Student: What is the target?

Tutor: It is a DUF5082 domain-containing protein from Coriobacteriaceae, possibly just one domain of it. Its site is a long, mostly helical surface of nonpolar, polar and charged side chains, with an aromatic-rich loop.

Student: Here is the target sequence: MNQKKQELDAVQSERSQYMATAQRIGEIYDRLAQNKATVREKRDALNSFKDDEYAWFVGTQYDEAYRGSVQTVVGSYDTLIKLLDTNLDMLNNERRRYENKAYECDGLIGVLERGINYLGRSIQNLIN

And the starting design, a two-helix minibinder: NKQLEEQRKALKEPIEGAEFLIKFHEKFTKDNDSPKTKKFLKDLKELLENLQAYLAGVEEAMEVLKKN

Structure prediction before any mutation:
């Protein structure tokens, strides 16, 4: 009886940890997916601005450094988006993996709970 | 995790570029109050905030998956 209750507590703790991990991965996924949309929007705005006649820096000693930094920020986006798409797929798979680990715990919890209930009834029948 | 590390590394240059551009605007265009310049600075600060949040999310994912 006591050994089965200790096993049940351990499996329930494991299940809670797996589900908490899956939930945290899902929250990270959602934030990264939203950031992807926002990053694309702001990258497009920045790219449009660099083509405009906007430059309070035109003809100054800082013109080249400013233009170089704009090119760096805009030019890195294709790489960022490819990596993010791959990582979003991986995070979704990891979330599912931890959810499945928690579902496996549910099966074992059911077995342990039924065993504890059976033992509890058997003891009560002996007393009565 | 190699894929998340590549993402983390790929974020450094755009973040540094955005920080530099904001610093430029704050130091060398503080007297330029045109609506176009104000909007550009606002968009740039929002971009930096989103890139920093993106990096934080990647680092959180690396930490979560590292424990396993």
């Amino acid at each position: 009886m006591n050994q089965k209750k200790q096993e049940l507590d351990a499996v329930q703790s494991e299940r809670s940890q797996y589900m908490a991990t899956a939930q945290r991965i899902g929250e990270i996924y959602d934030r990264l997916a939203q950031n992807k949309a926002t990053v694309r929007e702001k990258r497009d705005a920045l790219n449009s601005f660099k083509d405009d006649e906007y430059a309070w820096f035109v003809g100054t000693q800082y013109d080249e450094a400013y233009r170089g930094s704009v090119q760096t920020v805009v030019g890195s986006y294709d790489t960022l988006i490819k990596l993010l798409d791959t990582n979003l797929d991986m995070l979704n798979n990891e979330r599912r993996r931890y959810e499945n680990k928690a579902y496996e715990c549910d099966g074992l919890i059911g077995v342990l709970e039924r065993g504890i209930n059976y033992l509890g009834r058997s003891i009560q029948n002996l007393i009565n | 995790n190699k894929q998340l590390e590549e993402q983390r590394k790929a974020l450094k240059e755009p973040i540094e570029g955005a920080e530099f551009l904001i610093k430029f605007h704050e130091k060398f265009t503080k007297d330029n109050d045109s609506p176009k310049t104000k909007k550009f600075l606002k968009d740039l600060k929002e971009l930096l905030e989103n890139l920093q949040a993106y990096l934080a999310g990647v680092e959180e994912a690396m930490e979560v998956l590292k424990k396993n």

Tutor: That design is our first reference, and all mutations are in the binder. Every structure and binding outcome here is computed, and none is measured.

Student: What does N32->D/K36->A/N50->A do?

Tutor: This mutant is predicted to bind more tightly and becomes the reference. In the second helix, binder A36 gives up the lysine's salt bridge to target D52, while A50 still rests on target T38. Binder D32, in the loop, has no lasting contact. Alanine may help by favoring helix, but the contacts don't explain the gain.

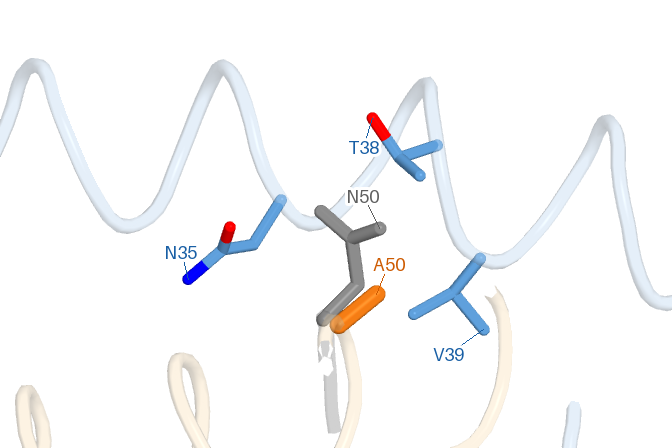
N50->A near target N35, T38 and V39, with the old side chain gray, the new one orange and target residues blue. The close-ups each come from a single predicted structure, whose polar contacts are dashed; the description keeps to bonds found in a majority of the models.

Student: And A18->M, in the first helix?

Tutor: Predicted binding is weaker, so we keep the reference. The alanine only grazes target V73, whereas methionine packs against it. Binder Q3 loses a hydrogen bond to target N87, though whether that matters is unclear. Extra nonpolar contact is no guarantee of improvement.

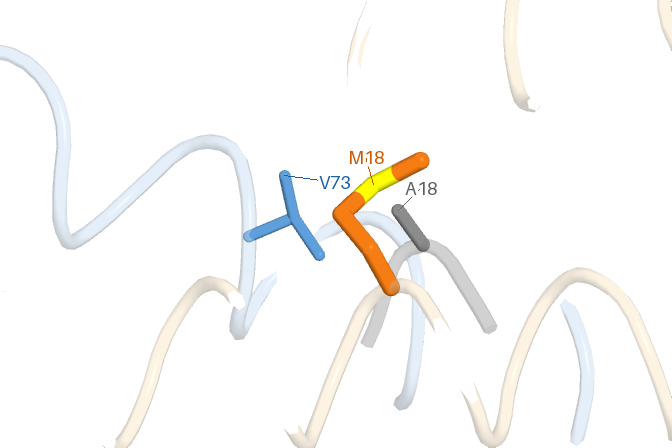
A18->M beside target V73.

Student: What about A10->P/G17->R/E46->Y/L47->M?

Tutor: It is predicted to bind about as tightly, and the reference stays. Binder P10 and R17 now reach target L83 and T72. Binder Y46 lies against target K42 but lacks glutamate's salt bridge, while M47 keeps leucine's partners and adds target R43 and L46. Gains and losses may cancel.

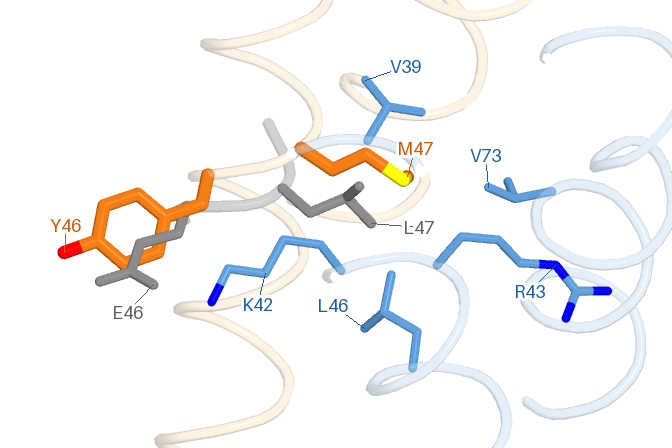
L47->M and E46->Y with target V39, K42, R43, L46 and V73.

Student: How does L4->A/F20->W/E46->D/V64->A fare?

Tutor: It is predicted to bind much more weakly and is dropped. Binder A4 loses leucine's packing on target N87 and M90, and A64 most of valine's on target R24 and I25. Binder W20 keeps target S69 but loses target A65, while D46 preserves the salt bridge. Trimming nonpolar side chains at both ends of the binder is a plausible cause.

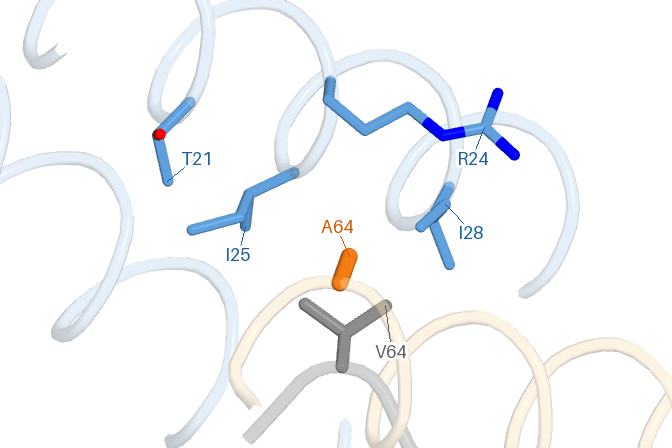
V64->A near target T21, R24, I25 and I28.

Student: What happens with P14->A?

Tutor: Predicted binding hardly changes, so the proline stays. It sits against target S76 in the reference, whereas alanine packs on target Y77 and hydrogen-bonds to it through the backbone. Either compact residue seems to fit this part of the first helix.

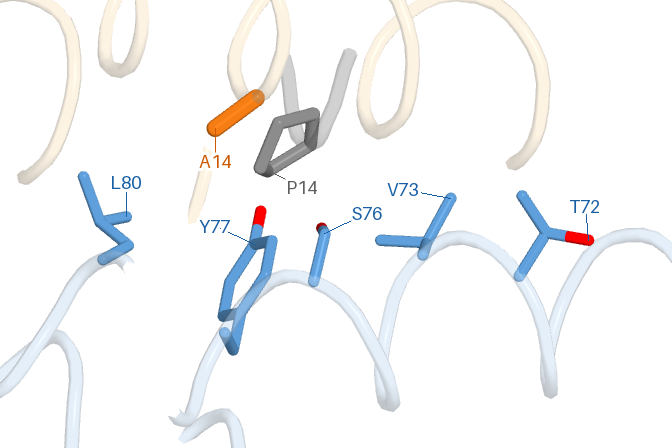
P14->A with target T72, V73, S76, Y77 and L80.

Student: And L4->N/P14->Y/F40->M/L65->A?

Tutor: This one is predicted to bind more weakly and is set aside. Binder Y14 spreads over target T72, V73, L80 and L83. However, binder N4 and A65 lose most of the leucines' packing around target M90 and E94, and M40 keeps target F49 but loses target L46. Those losses may outweigh what tyrosine adds.

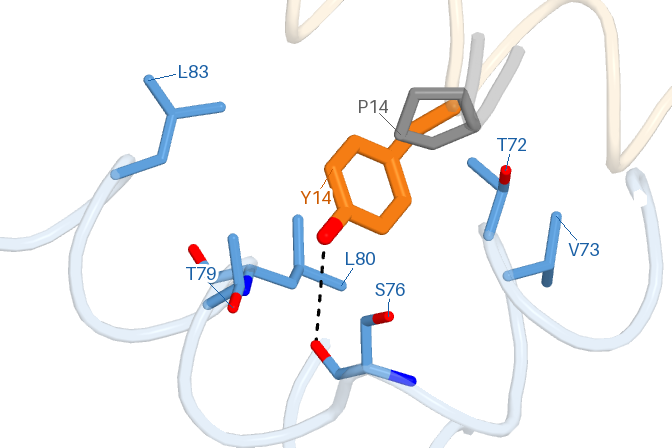
P14->Y with target T72, V73, S76, T79, L80 and L83.

Student: What does G17->Q do?

Tutor: The mutant is predicted to bind more tightly, making it the new reference. Glycine only skims target S69 and V73, whereas glutamine packs on V73. It probably fills unused space, and it also favors helix more than glycine does. As the only mutation, it earns the credit.

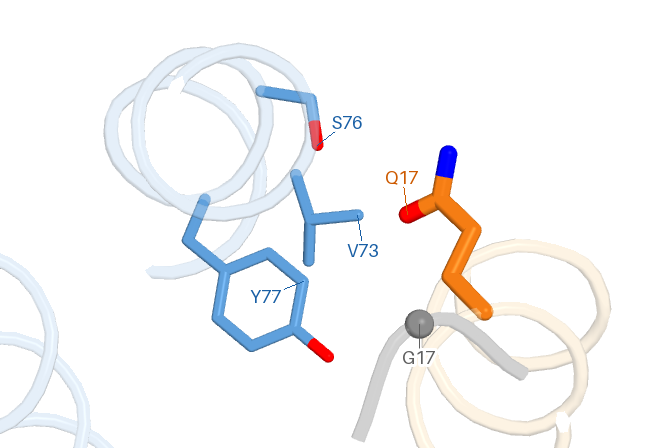
G17->Q near target V73, S76 and Y77.

Student: What about A61->F?

Tutor: It is predicted to bind much like the reference, so alanine remains. From late in the second helix, alanine touches target I28, and the ring extends to target I25, L91 and E94 too. Meanwhile binder Y54 loses a hydrogen bond to target N87, so the added bulk may cost contacts elsewhere.

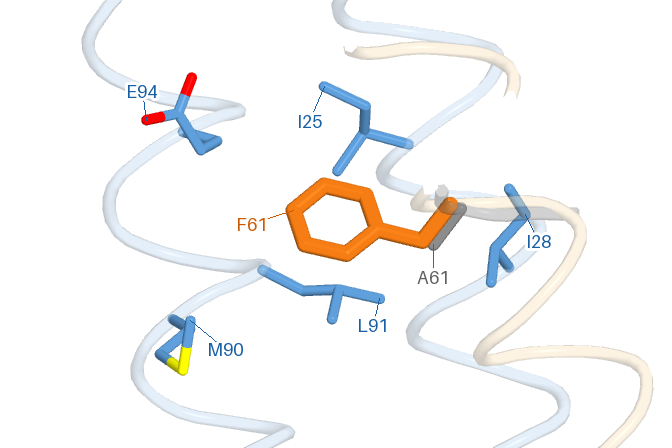
A61->F with target I25, I28, M90, L91 and E94.

Student: How about F28->K/F40->L/L44->Y/E60->M?

Tutor: Far weaker binding is predicted, and the reference stands. Binder K28 trades target Y62 for target F57, bringing a charge to an aromatic patch. Binder L40 keeps target F49 but loses target L46 and Y66, while Y44 still meets target L46. Binder M60 cannot form glutamate's salt bridges to target R24 and R31. Lost packing and lost charge pairing could both contribute.

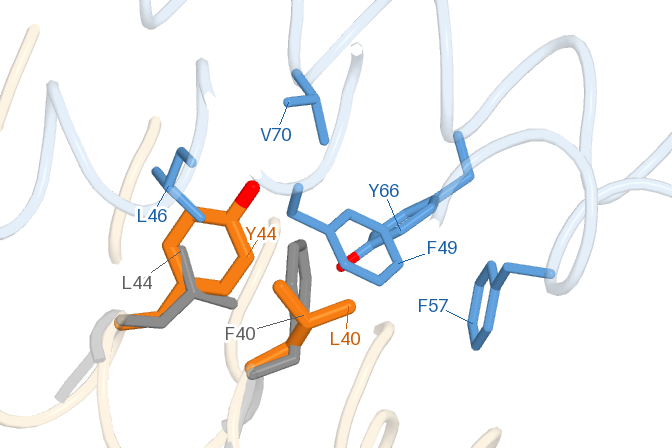
F40->L and L44->Y with target L46, F49, F57, Y66 and V70.

Student: And A53->G?

Tutor: The prediction is essentially unchanged, and we keep alanine. It only brushes target N35, whereas glycine makes a backbone hydrogen bond to that residue. Glycine's flexibility in mid-helix, or binder L51's lost contact with target Y77, may offset this.

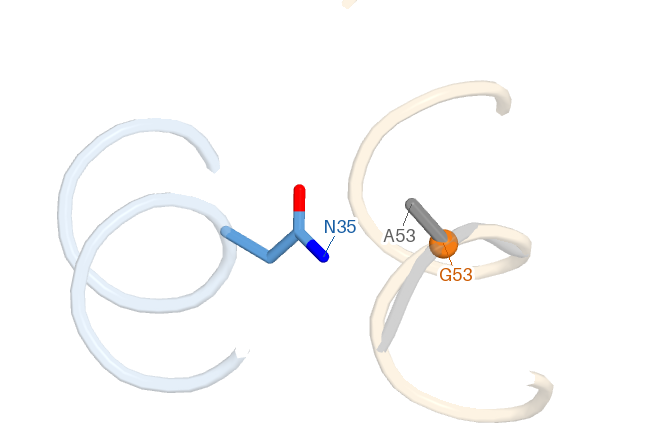
A53->G beside target N35.

Student: What does K27->R/T37->A/A53->G give?

Tutor: It is predicted to bind about equally well and is not carried forward. Neither lysine nor arginine at binder position 27 holds a contact, and G53 again bonds to target N35. Binder A37 packs on target W56 as threonine does, suggesting that the hydroxyl is dispensable.

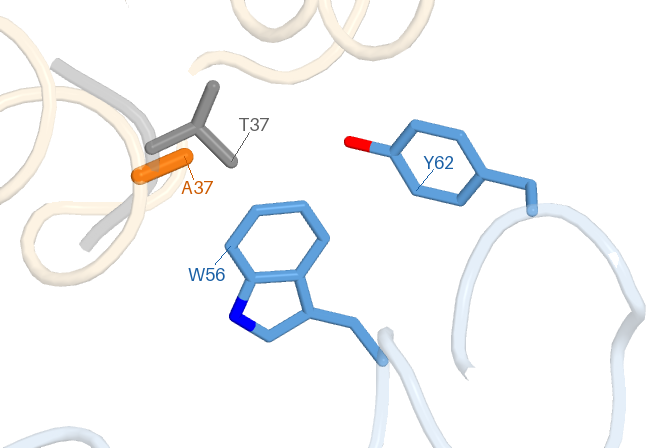
T37->A near target W56 and Y62.

Student: What about L21->V/L47->K/V58->A/V64->M?

Tutor: This mutant is predicted to bind far more weakly and is discarded. Its placement is too uncertain to read contacts from. In the reference, binder L21 covers target S69 and V73, V64 meets target R24, and V58 is only lightly engaged. Binder L47 lies against target V39, K42 and Y77, so lysine there might bury a charge beside another positive one, although no mutation is isolated.

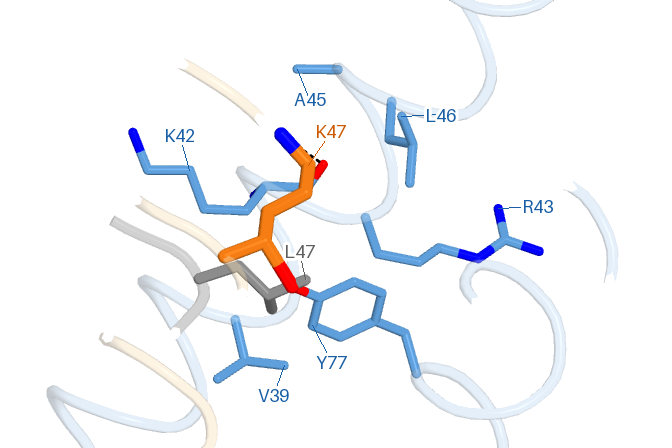
L47->K with target V39, K42, R43, A45, L46 and Y77.

Student: And D43->A/G57->R/L65->H?

Tutor: Predicted binding is much weaker, so the reference holds. No reliable arrangement emerges, leaving only the old contacts as clues. Alanine cannot keep binder D43's salt bridge to target K42, and histidine replaces a leucine that packs on target E94. Binder G57 lies close to target I28 and L32, where arginine may be too large and too near target R31.

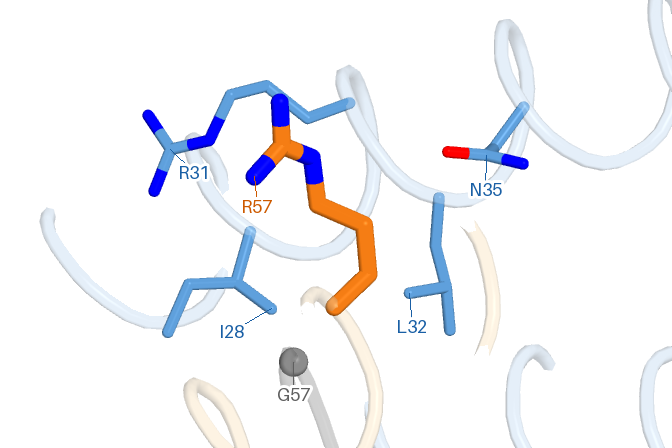
G57->R near target I28, R31, L32 and N35.

Student: How does Q7->L/E13->V/K27->R/F28->V fare?

Tutor: It is predicted to bind more tightly and takes over as the reference. Binder L7 gives up glutamine's hydrogen bond to the backbone of target L83 but still packs on target L84 and N87. Binder V28 retains target Y62 and adds target F57, and H25 gains a hydrogen bond to target Y66. Binder positions 13 and 27 have no lasting contact before or after. Better nonpolar fit at 7 and 28 is plausible, but the credit belongs to the set.

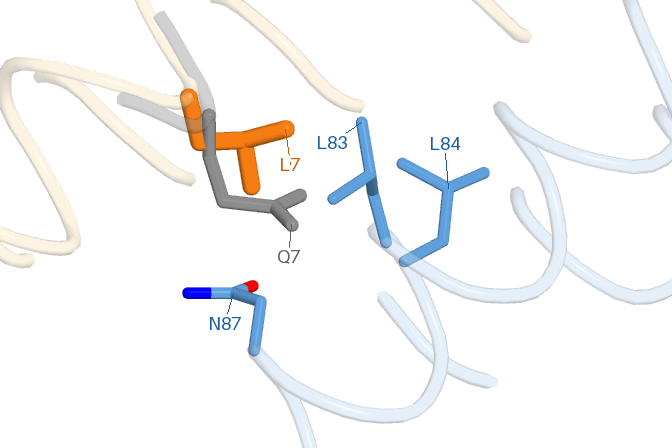
Q7->L with target L83, L84 and N87.

Student: What does N68->H do?

Tutor: Binding is predicted to stay about the same, and asparagine is kept. Both residues pack on target T21 and Y98, and histidine adds a hydrogen bond to T21. At the binder's tip, such a bond probably competes with water and yields little.

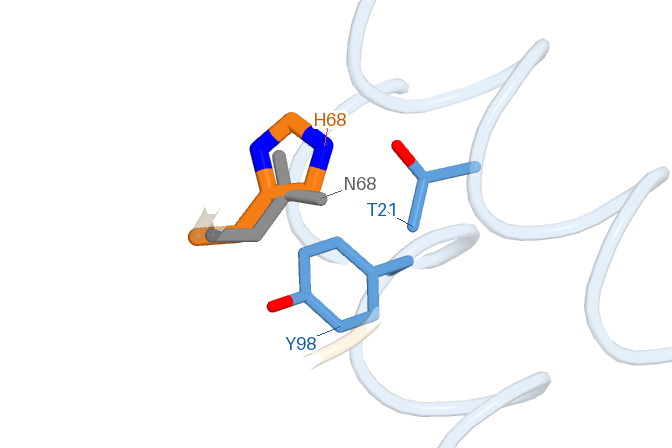
N68->H with target T21 and Y98.

Student: And L47->F/Y54->F/L65->R?

Tutor: It is predicted to bind much more weakly and is not kept. The model cannot place it with confidence. In the reference, binder Y54 packs on target L32, N35, L84 and N87 and hydrogen-bonds to N87 and the L84 backbone. Phenylalanine lacks the hydroxyl for such bonds. A ring at binder position 47 could also crowd target V39 and Y77, and arginine replaces leucine against target E94, so the cause is unresolved.

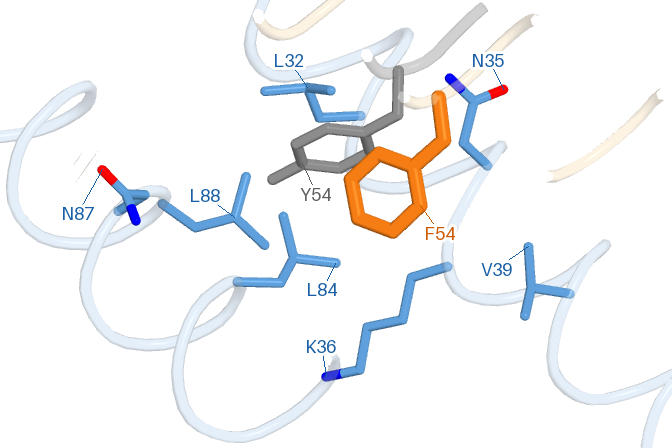
Y54->F with target L32, N35, K36, V39, L84, N87 and L88.

Student: Which design is best overall?

Tutor: The current reference, carrying Q7->L/E13->V/G17->Q/K27->R/F28->V/N32->D/K36->A/N50->A. It is predicted to bind far more tightly than the start, with a confidently modelled interface.

Its sequence is: NKQLEELRKALKVPIEQAEFLIKFHERVTKDDDSPATKKFLKDLKELLEALQAYLAGVEEAMEVLKKN

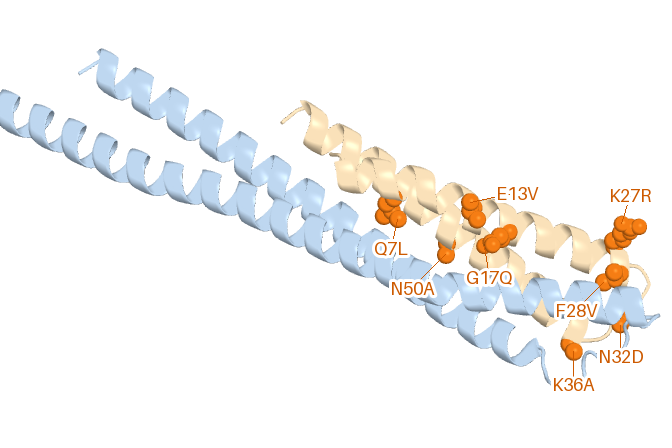
The whole final complex, with the target pale blue, the binder pale orange and side chains that differ from the start as orange spheres.

Student: So what does this target want from a binder?

Tutor: The predictions favor two helices with well-fitted nonpolar side chains. On the first, binder L4 and L7 cover target M90 and L84, L21 meets target V70 and V73, and F24 and V28 lie against the aromatic patch of target F57, Y62 and Y66. Glutamine at binder position 17 has the clearest individual support, packing on target V73 and, in the final design, hydrogen-bonding to target S76.

On the second helix, they favor aromatic F40 against target L46 and F49, aliphatic L47 and L51 against target V39 and Y77, and Y54 for both packing and hydrogen bonds near target N87. Binder V64 and L65 cover the far end. Acidic binder residues match the target's positive charges: D43 and E46 pair with target K42, and E60 with target R24 and R31.

The predictions argue against methionine at binder position 18. More tentatively, since these mutations come in groups, they discourage shrinking binder L4, F40, V64 or L65, removing the Y54 hydroxyl or the acids at 43 and 60, and placing positive charges at 28, 47, 57 or 65.